The surface covered by the binder was mostly helical, a patch of leucine, isoleucine and valine side chains bordered by acidic residues and by a loop bearing a tyrosine. It belonged to an XMAP215/Dis1/CLASP TOG domain-containing protein from Symbiochloris irregularis, and the binder was a nanobody. All structures and binding effects described here were computed, and none was checked by experiment.

The target sequence, possibly a single domain of the protein, was: MAERYQGGLLKAAKQLPLSEQVGHKDWEVRSQAYDGMVAACESAYGSNGAAFLEFGPLLAKTVGDDSARAVGKALDALQAYLLLTTSDQAARIAQPICEVIASGAGTLRHHISTVVHKVGIVCALFVELDQPDAVL

The starting nanobody was: EVQLVESGGGLVQPGGSLRLSCAASGFTFSLHIMSWVRQAPGKGLEWVSYIFPSGRSANYADSVKGRFTISRDNSKNTLYLQMNSLRAEDTASYYCARIDQKKPYPDVWGQGTLVTVSS

Predicted structure:
């Protein structure tokens, strides 16, 4: 008997710190966290960027998500971050993310056909940030 | 070249509705915050609404909250403004505008479409 109610799991997981949600074993909890990060970036738009300081380091790890369904949403969260945060904060995460993309090509290789457009968008945004080391 | 072309303006009675469209070309529409700005005759510019690249959330001026809905279709490179419960004070030229990626101000404007609300 399936004893887990997926809606209840997802609701309970929202009580967890964001870092625990992003590191959660269940890809649907991680995926929900990424959607929440998009919403948080949109809510913080136009502020001094203090709310974005917590997200940058987490996003550098999330693009390596091993779930095809979750990694697409992780890239959506990264896109929102890069578009909506300050140029300075976006620049701080450029190198770590490029390293994950380059080193994780094997992992991303299994999913690249489903997310190739999103990776291309992220790479283009790094070029616009004038971060040559971020360009692959 | 970057272009924004509005359509859908016209004459409408108070309490009526209109839907404005803005066709975008020459840039990656899905990566930009898009907005509507209006200018009443003889008045300054008033922002109306903006919508995030995702299309999931938007913000509105207090004067239009609950009556206007901004939306976008990224597959068609089109921005929309659904205007309901129109009032005489909504009479203005309505401009589609792209928000600059580095600063929270428009950097590309359309030519505008006139909305006239009168009995």
């Amino acid at each position: 008997m399936a004893e887990r109610y997926q809606g209840g799991l997802l609701k309970a997981a929202k009580q967890l710190p964001l870092s625990e949600q992003v590191g959660h074993k269940d890809w649907e909890v991680r995926s929900q966290a990424y959607d929440g990060m998009v919403a948080a970036c949109e809510s913080a738009y136009g502020s001094n960027g203090a709310a974005f300081l917590e997200f940058g380091p987490l996003l550098a790890k999330t693009v390596g998500d091993d779930s095809a369904r979750a990694v697409g949403k992780a890239l959506d969260a990264l896109q929102a971050y890069l578009l909506l945060t300050t140029s300075d904060q976006a620049a701080r995460i450029a190198q770590p993310i490029c390293e994950v993309i380059a080193s994780g090509a094997g992992t991303l290789r299994h999913h690249i056909s489903t997310v190739v457009h999103k990776v291309g968008i992220v790479c283009a945004l790094f070029v616009e940030l004038d971060q040559p080391d971020a360009v692959l | 070249e970057v272009q924004l072309v509005e359509s859908g303006g016209g004459l409408v009675q108070p309490g009526g509705s209109l839907r404005l469209s803005c066709a975008a070309s020459g840039f990656t529409f899905s990566l930009h915050i898009m907005s509507w700005v209006r200018q009443a005759p003889g008045k300054g510019l008033e922002w109306v609404s903006y919508i995030f690249p995702s299309g999931r959330s938007a913000n509105y001026a207090d004067s239009v909250k609950g009556r206007f809905t901004i939306s976008r279709d990224n597959s068609k490179n089109t921005l929309y403004l659904q205007m309901n419960s129109l009032r005489a004070e909504d009479t203005a030229s309505y401009y589609c505008a792209r928000i600059d990626q580095k600063k929270p101000y428009p950097d590309v404007w359309g030519q505008g479409t006139l909305v006239t609300v009168s009995s």

Residues are numbered sequentially along each chain, not by an antibody scheme. In the binder's CDR1, Leu31 lay against target Gln79 and Ile121, and Ile33 against Tyr45 and Leu84. In CDR2, Tyr50, Phe52 and Pro53 made packing contacts, Ser54 and Ser57 hydrogen-bonded to target Glu42, and Arg56 paired with target Asp35. Each candidate was made from the current lead, initially this design, and compared with it.

The first candidate combined R56G and Q101N. Binder Arg56 had supplied the salt bridge to Asp35, while Gln101 in CDR3 only grazed target Leu83 and Glu128. The predicted effect was negative. No reliable pose emerged, but loss of the salt bridge was a plausible cost, since glycine has no side chain to replace it.

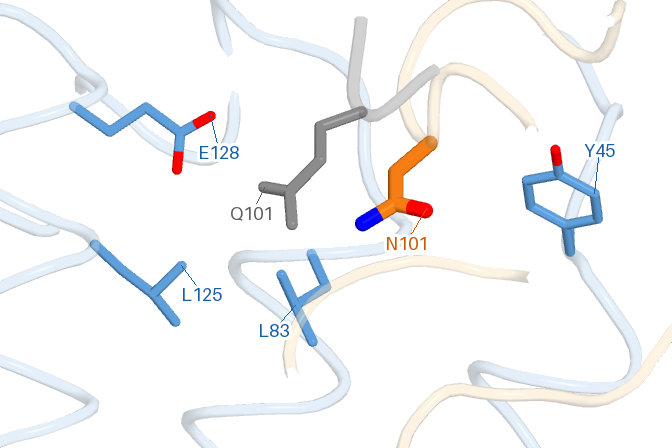
Q101N is shown near target Tyr45, Leu83, Leu125 and Glu128, with the old side chain gray, the new one orange and target residues blue. The close-ups each come from a single predicted structure, whose polar contacts are dashed; a bond that most other predictions lack is treated as absent in the text.

S30Y and F52N came next. Binder Ser30 had brushed target Gln79, whereas Phe52 rested against Glu42, Tyr45 and Leu84. This candidate ranked far lower and could not be placed with confidence. Trading a broad aromatic ring for a small amide probably removed useful packing, although the tyrosine may have contributed.

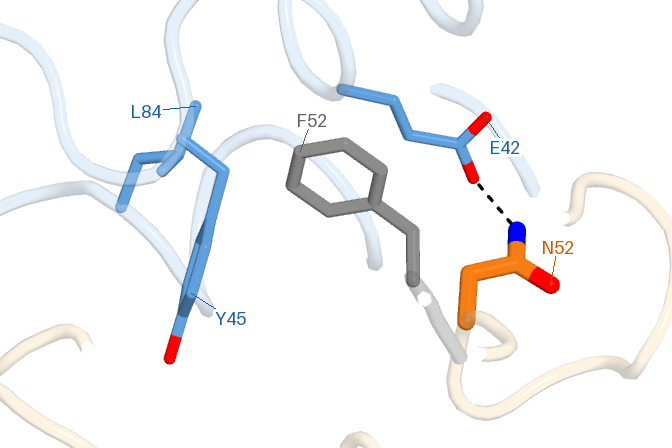
F52N is shown with target Glu42, Tyr45 and Leu84.

Another candidate paired L31Y, at the leucine touching target Gln79 and Ile121, with Y50V, at the ring touching target Tyr45. By the model, it was much less likely to bind. Its contacts were uncertain, so crowding at position 31 could not be distinguished from lost aromatic contact at position 50.

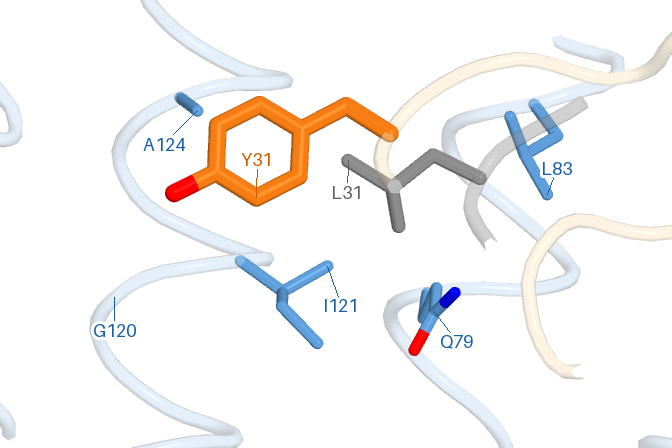
L31Y is shown among target Gln79, Leu83, Ile121 and Ala124.

F52K and Q101G put a lysine in place of the ring beside target Glu42, Tyr45 and Leu84, and removed the lightly engaged CDR3 glutamine. The pair was predicted to be severely damaging, and no dependable geometry was obtained. Lysine could in principle pair with Glu42, but any such attraction apparently failed to offset what was lost.

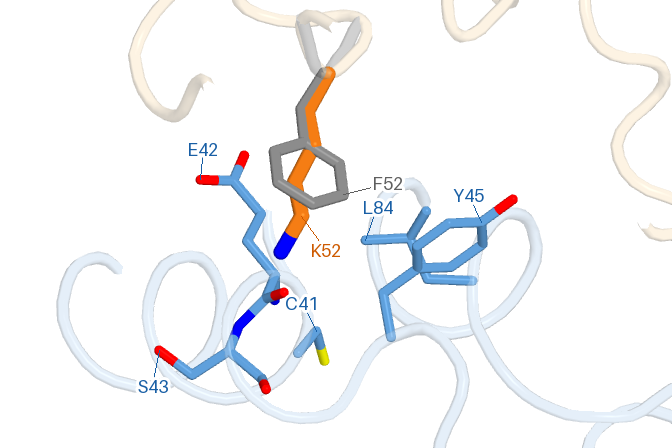
F52K, overlaid on the earlier design's pose, is shown with target Glu42, Tyr45 and Leu84.

F52Y, made alone, added only a hydroxyl to that same ring. The predicted effect was strongly negative. Without a trustworthy pose the cause remained an inference, but the site may have had no room for the hydroxyl, or no partner to repay its removal from water. Aromatic character alone did not appear sufficient.

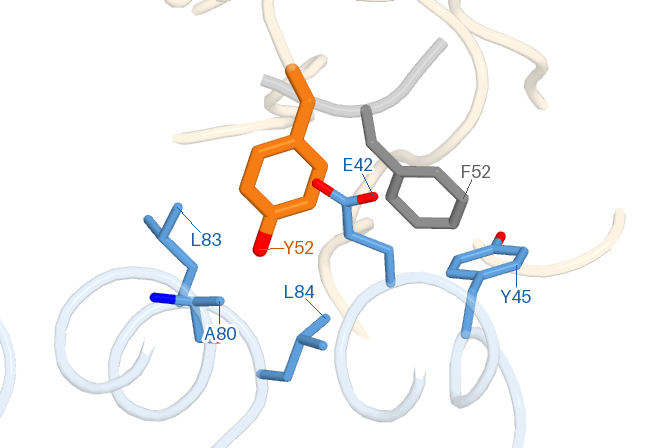
F52Y is shown with target Glu42, Tyr45, Ala80, Leu83 and Leu84.

L31I was then combined with F52N, altering the binder's contacts with target Gln79 and Ile121 as well as those around Tyr45. The candidate ranked far below the current lead and gave no settled pose. The isoleucine's share was unknown, but every replacement of Phe52 had accompanied a large decline, which pointed to the missing phenylalanine.

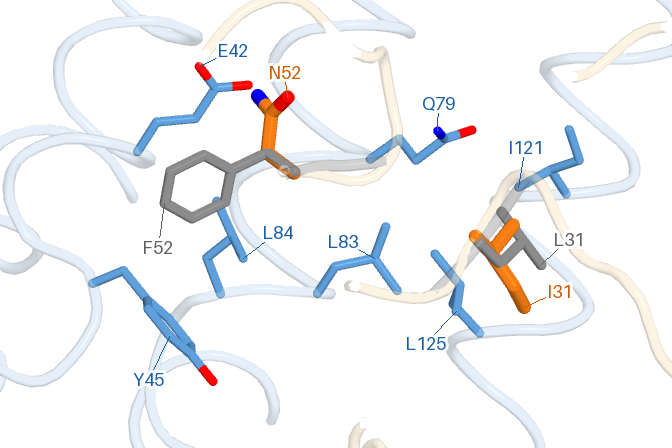
F52N and L31I, overlaid on the earlier design's pose, are shown with target Glu42, Tyr45, Gln79, Leu84 and Ile121.

P53L replaced the CDR2 proline that lay against target Leu83. This single substitution was expected to hurt badly. The new contacts could not be established. Proline restricts the backbone and may have held neighboring Phe52 in position, or leucine may simply have been too large.

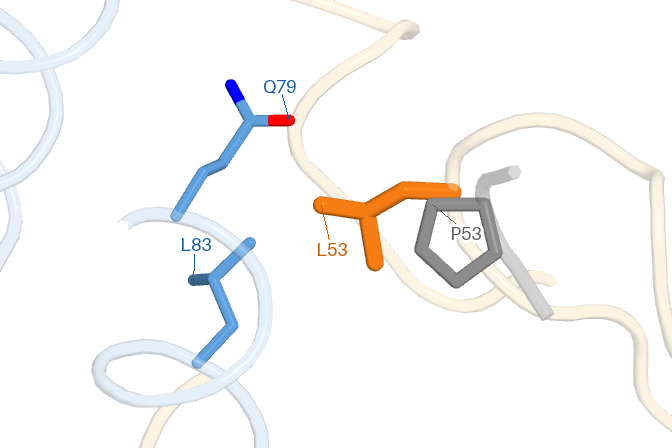
P53L is shown beside target Gln79 and Leu83.

P104R replaced a CDR3 proline that made only glancing contact with target Tyr45. The predicted effect was positive, and the candidate became the current lead. Arg104 lay along target Tyr45 and Gly46 and hydrogen-bonded to the Gly46 backbone. Nearby, the backbone of binder Gln101 bonded to Tyr45, and binder Lys102 bonded to the backbone of target Leu82 and Thr85, although binder Tyr50 lost its contact with Tyr45. A longer side chain and a freer backbone probably let CDR3 settle against the target.

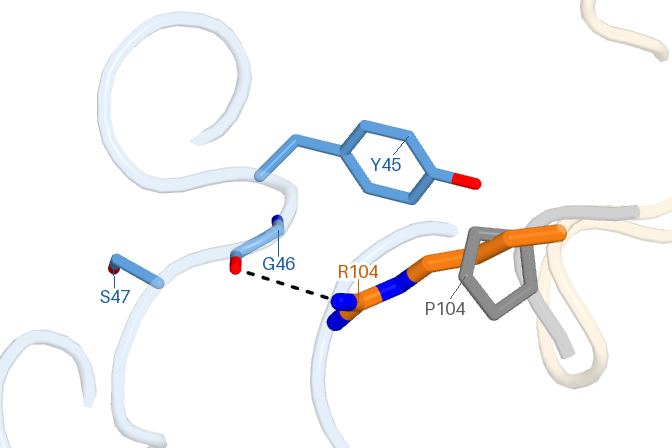
P104R is shown with target Tyr45, Gly46 and Ser47.

With Arg104 retained, a candidate introduced L31V, S54T, S57T and K102N. These affected the leucine near target Ile121, both serines bonded to Glu42, and the lysine bonded to Leu82 and Thr85. Together they were predicted to be highly damaging. The model offered no firm pose, and no substitution could be singled out. Even modest changes in length or branching may add up when all fall on contact residues.

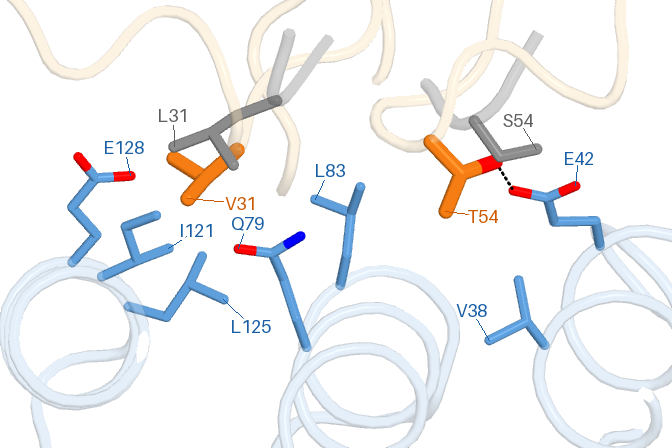
L31V and S54T are shown with target Val38, Glu42, Gln79, Leu83 and Ile121.

S54L and Q101N changed a serine that hydrogen-bonded to target Glu42 and the glutamine whose backbone bonded to Tyr45. The candidate ranked higher, and both substitutions were carried forward. Leu54 packed against target Val38 and Asp76, while Asn101 kept the backbone bond. Binder Leu31 exchanged contact with Gln79 for Leu125, and binder Pro53 and Arg56 picked up packing against Leu83 and Val38, respectively. Covering nonpolar surface may have been worth more than the serine's hydrogen bond, for which water competes.

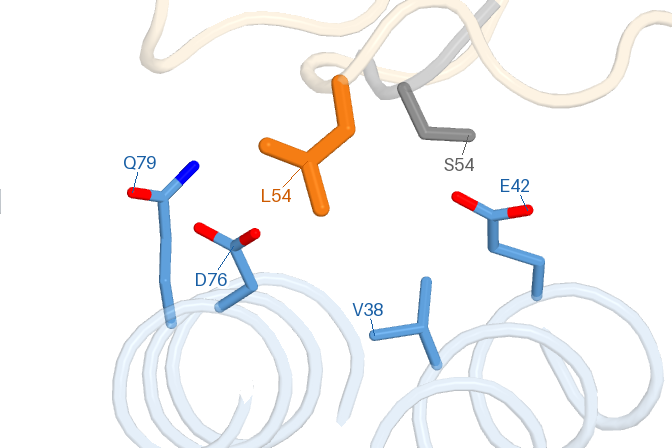
S54L is shown with target Val38, Glu42, Asp76 and Gln79.

S30D altered a CDR1 serine that scarcely reached target Gln79 and Ile121. It was predicted to be tolerated, ranking about level, and the current lead stayed unchanged. Asp30 hydrogen-bonded to target His117, bonded through its backbone to Gln79 and packed against Ile121. These added contacts did not explain the neutral result, though the cost of stripping water from a carboxylate may have offset them.

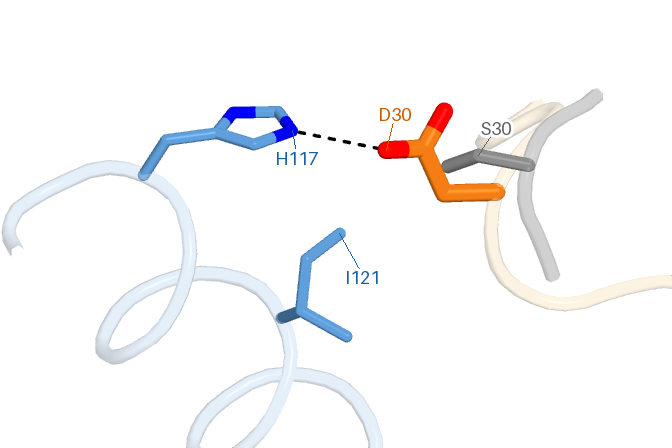
S30D is shown with target His117 and Ile121.

S30D then reappeared alongside T28L, H32Y and N101P. Binder Thr28 and His32 had no persistent target contact, Ser30 had little, and Asn101 bonded through its backbone to Tyr45. By the model, this candidate was more likely to bind, and it became the current lead. Asp30 made the same contacts as before, Leu28 just reached target Ala124, and Tyr32 found no steady partner. Pro101 kept the Tyr45 bond and added packing against target Leu83. Binder Ile33 lost contact with Leu84, and Arg104 lost its bond to Gwhy46.

Because S30D alone had been neutral, the gain presumably required at least one of its companions. Proline, which could stiffen CDR3 while covering a leucine, was a plausible contributor but was not tested alone.

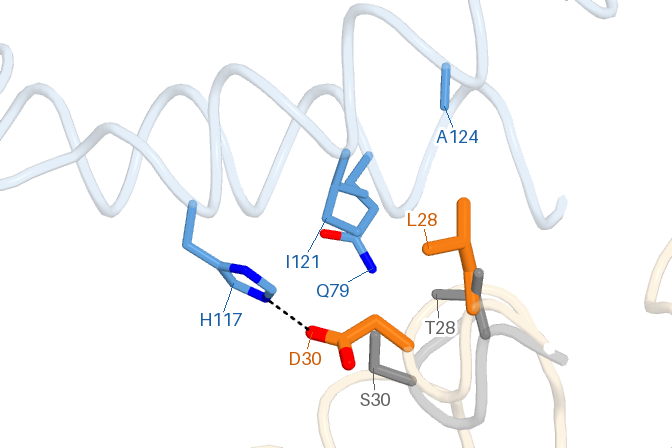
S30D and T28L are shown with target Gln79, His117, Ile121 and Ala124.

L28T, D30S, P101Q and R104P restored starting residues in CDR1, where Leu28 and Asp30 faced target Ala124, His117 and Ile121, and in CDR3, where Pro101 and Arg104 met Leu83, Tyr45 and Gly46. The reversions were expected to hurt. Ser30 retained the backbone bond to Gln79, but Gln101 and Pro104 made only marginal contact. Binder Tyr50 regained Tyr45 and Leu31 reached Ala124, yet Leu31 lost Leu83, Phe52 lost Leu84, and Lys102 lost its bond to Leu82. A loosened CDR3 was a likely cause, consistent with the earlier result for P104R.

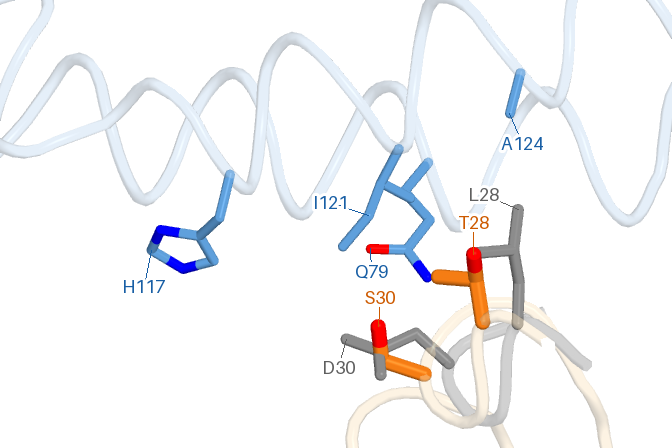
D30S and L28T are shown with target Gln79, His117, Ile121 and Ala124.

A further candidate carried L28T, L54S, P101N and R104E. In the current lead, Leu28 skimmed target Ala124, Leu54 covered Val38, Asp76 and Gln79, Pro101 touched Leu83, and Arg104 lay along Tyr45 and Gly46. The candidate ranked lower. Ser54 bonded to Glu42 again, while Asn101 and Glu104 kept contact only with Tyr45. Reduced packing at several sites could account for the decline, so the charge reversal could not be blamed on its own.

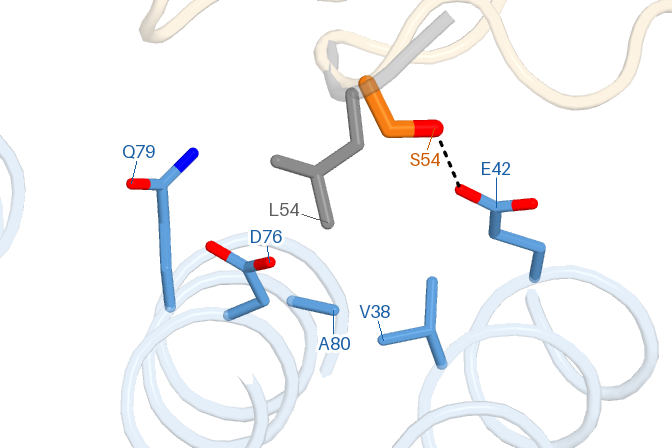
L54S is shown with target Val38, Glu42, Asp76, Gln79 and Ala80.

L54S was also made alone, removing the leucine from target Val38, Asp76 and Gln79. Its predicted effect was negative, and the leucine stayed. Ser54 recovered the Glu42 hydrogen bond, but binder Asp30 lost its contacts with His117 and Ile121. This comparison isolated the preference for leucine over serine and suggested that packing by CDR2 also helped position CDR1.

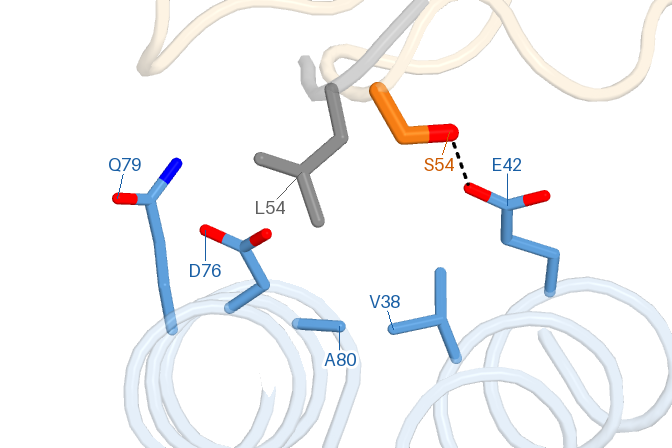
The single substitution L54S is shown with target Val38, Glu42, Asp76 and Gln79.

The best design overall therefore carried T28L, S30D, H32Y, S54L, Q101P and P104R. It ranked far higher than the start, with moderate confidence in its predicted interface.

Its sequence was: EVQLVESGGGLVQPGGSLRLSCAASGFLFDLYIMSWVRQAPGKGLEWVSYIFPLGRSANYADSVKGRFTISRDNSKNTLYLQMNSLRAEDTASYYCARIDPKKRYPDVWGQGTLVTVSS

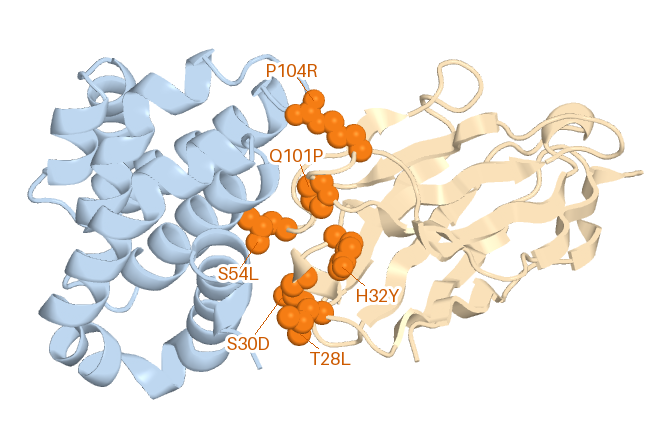
The whole final complex is shown with the target pale blue, the binder pale orange and side chains that differ from the start as orange spheres.

For this target, the predictions favored a nonpolar center on the binder: Phe52 against target Glu42, Tyr45 and Leu84, Pro53 against Leu83, and Leu54 across Val38, Asp76 and Gln79. Single substitutions supported each of these, as well as arginine over proline at position 104, beside target Tyr45 and Gly46.

Other preferences rested on modeled contacts and grouped changes. Binder Leu31, Ile33 and Pro101 extended the packing over target Leu125, Tyr45 and Leu83. Around them, binder Arg56 paired with Asp35 and Asp76, Ser57 bonded to Glu42, and Lys102 bonded to the backbone of Leu82, Leu83 and Thr85. Binder Asp30 reached His117 but brought no predicted gain alone, and Asp100 sat near the like-charged target Glu128, a possible liability that went untested.

The predictions argued against replacing Phe52, even with tyrosine, against leucine at position 53, and against giving up the packing of Leu54 for a serine hydrogen bond. They favored keeping that center intact while bringing CDR3 into closer contact with the target's Tyr45 loop.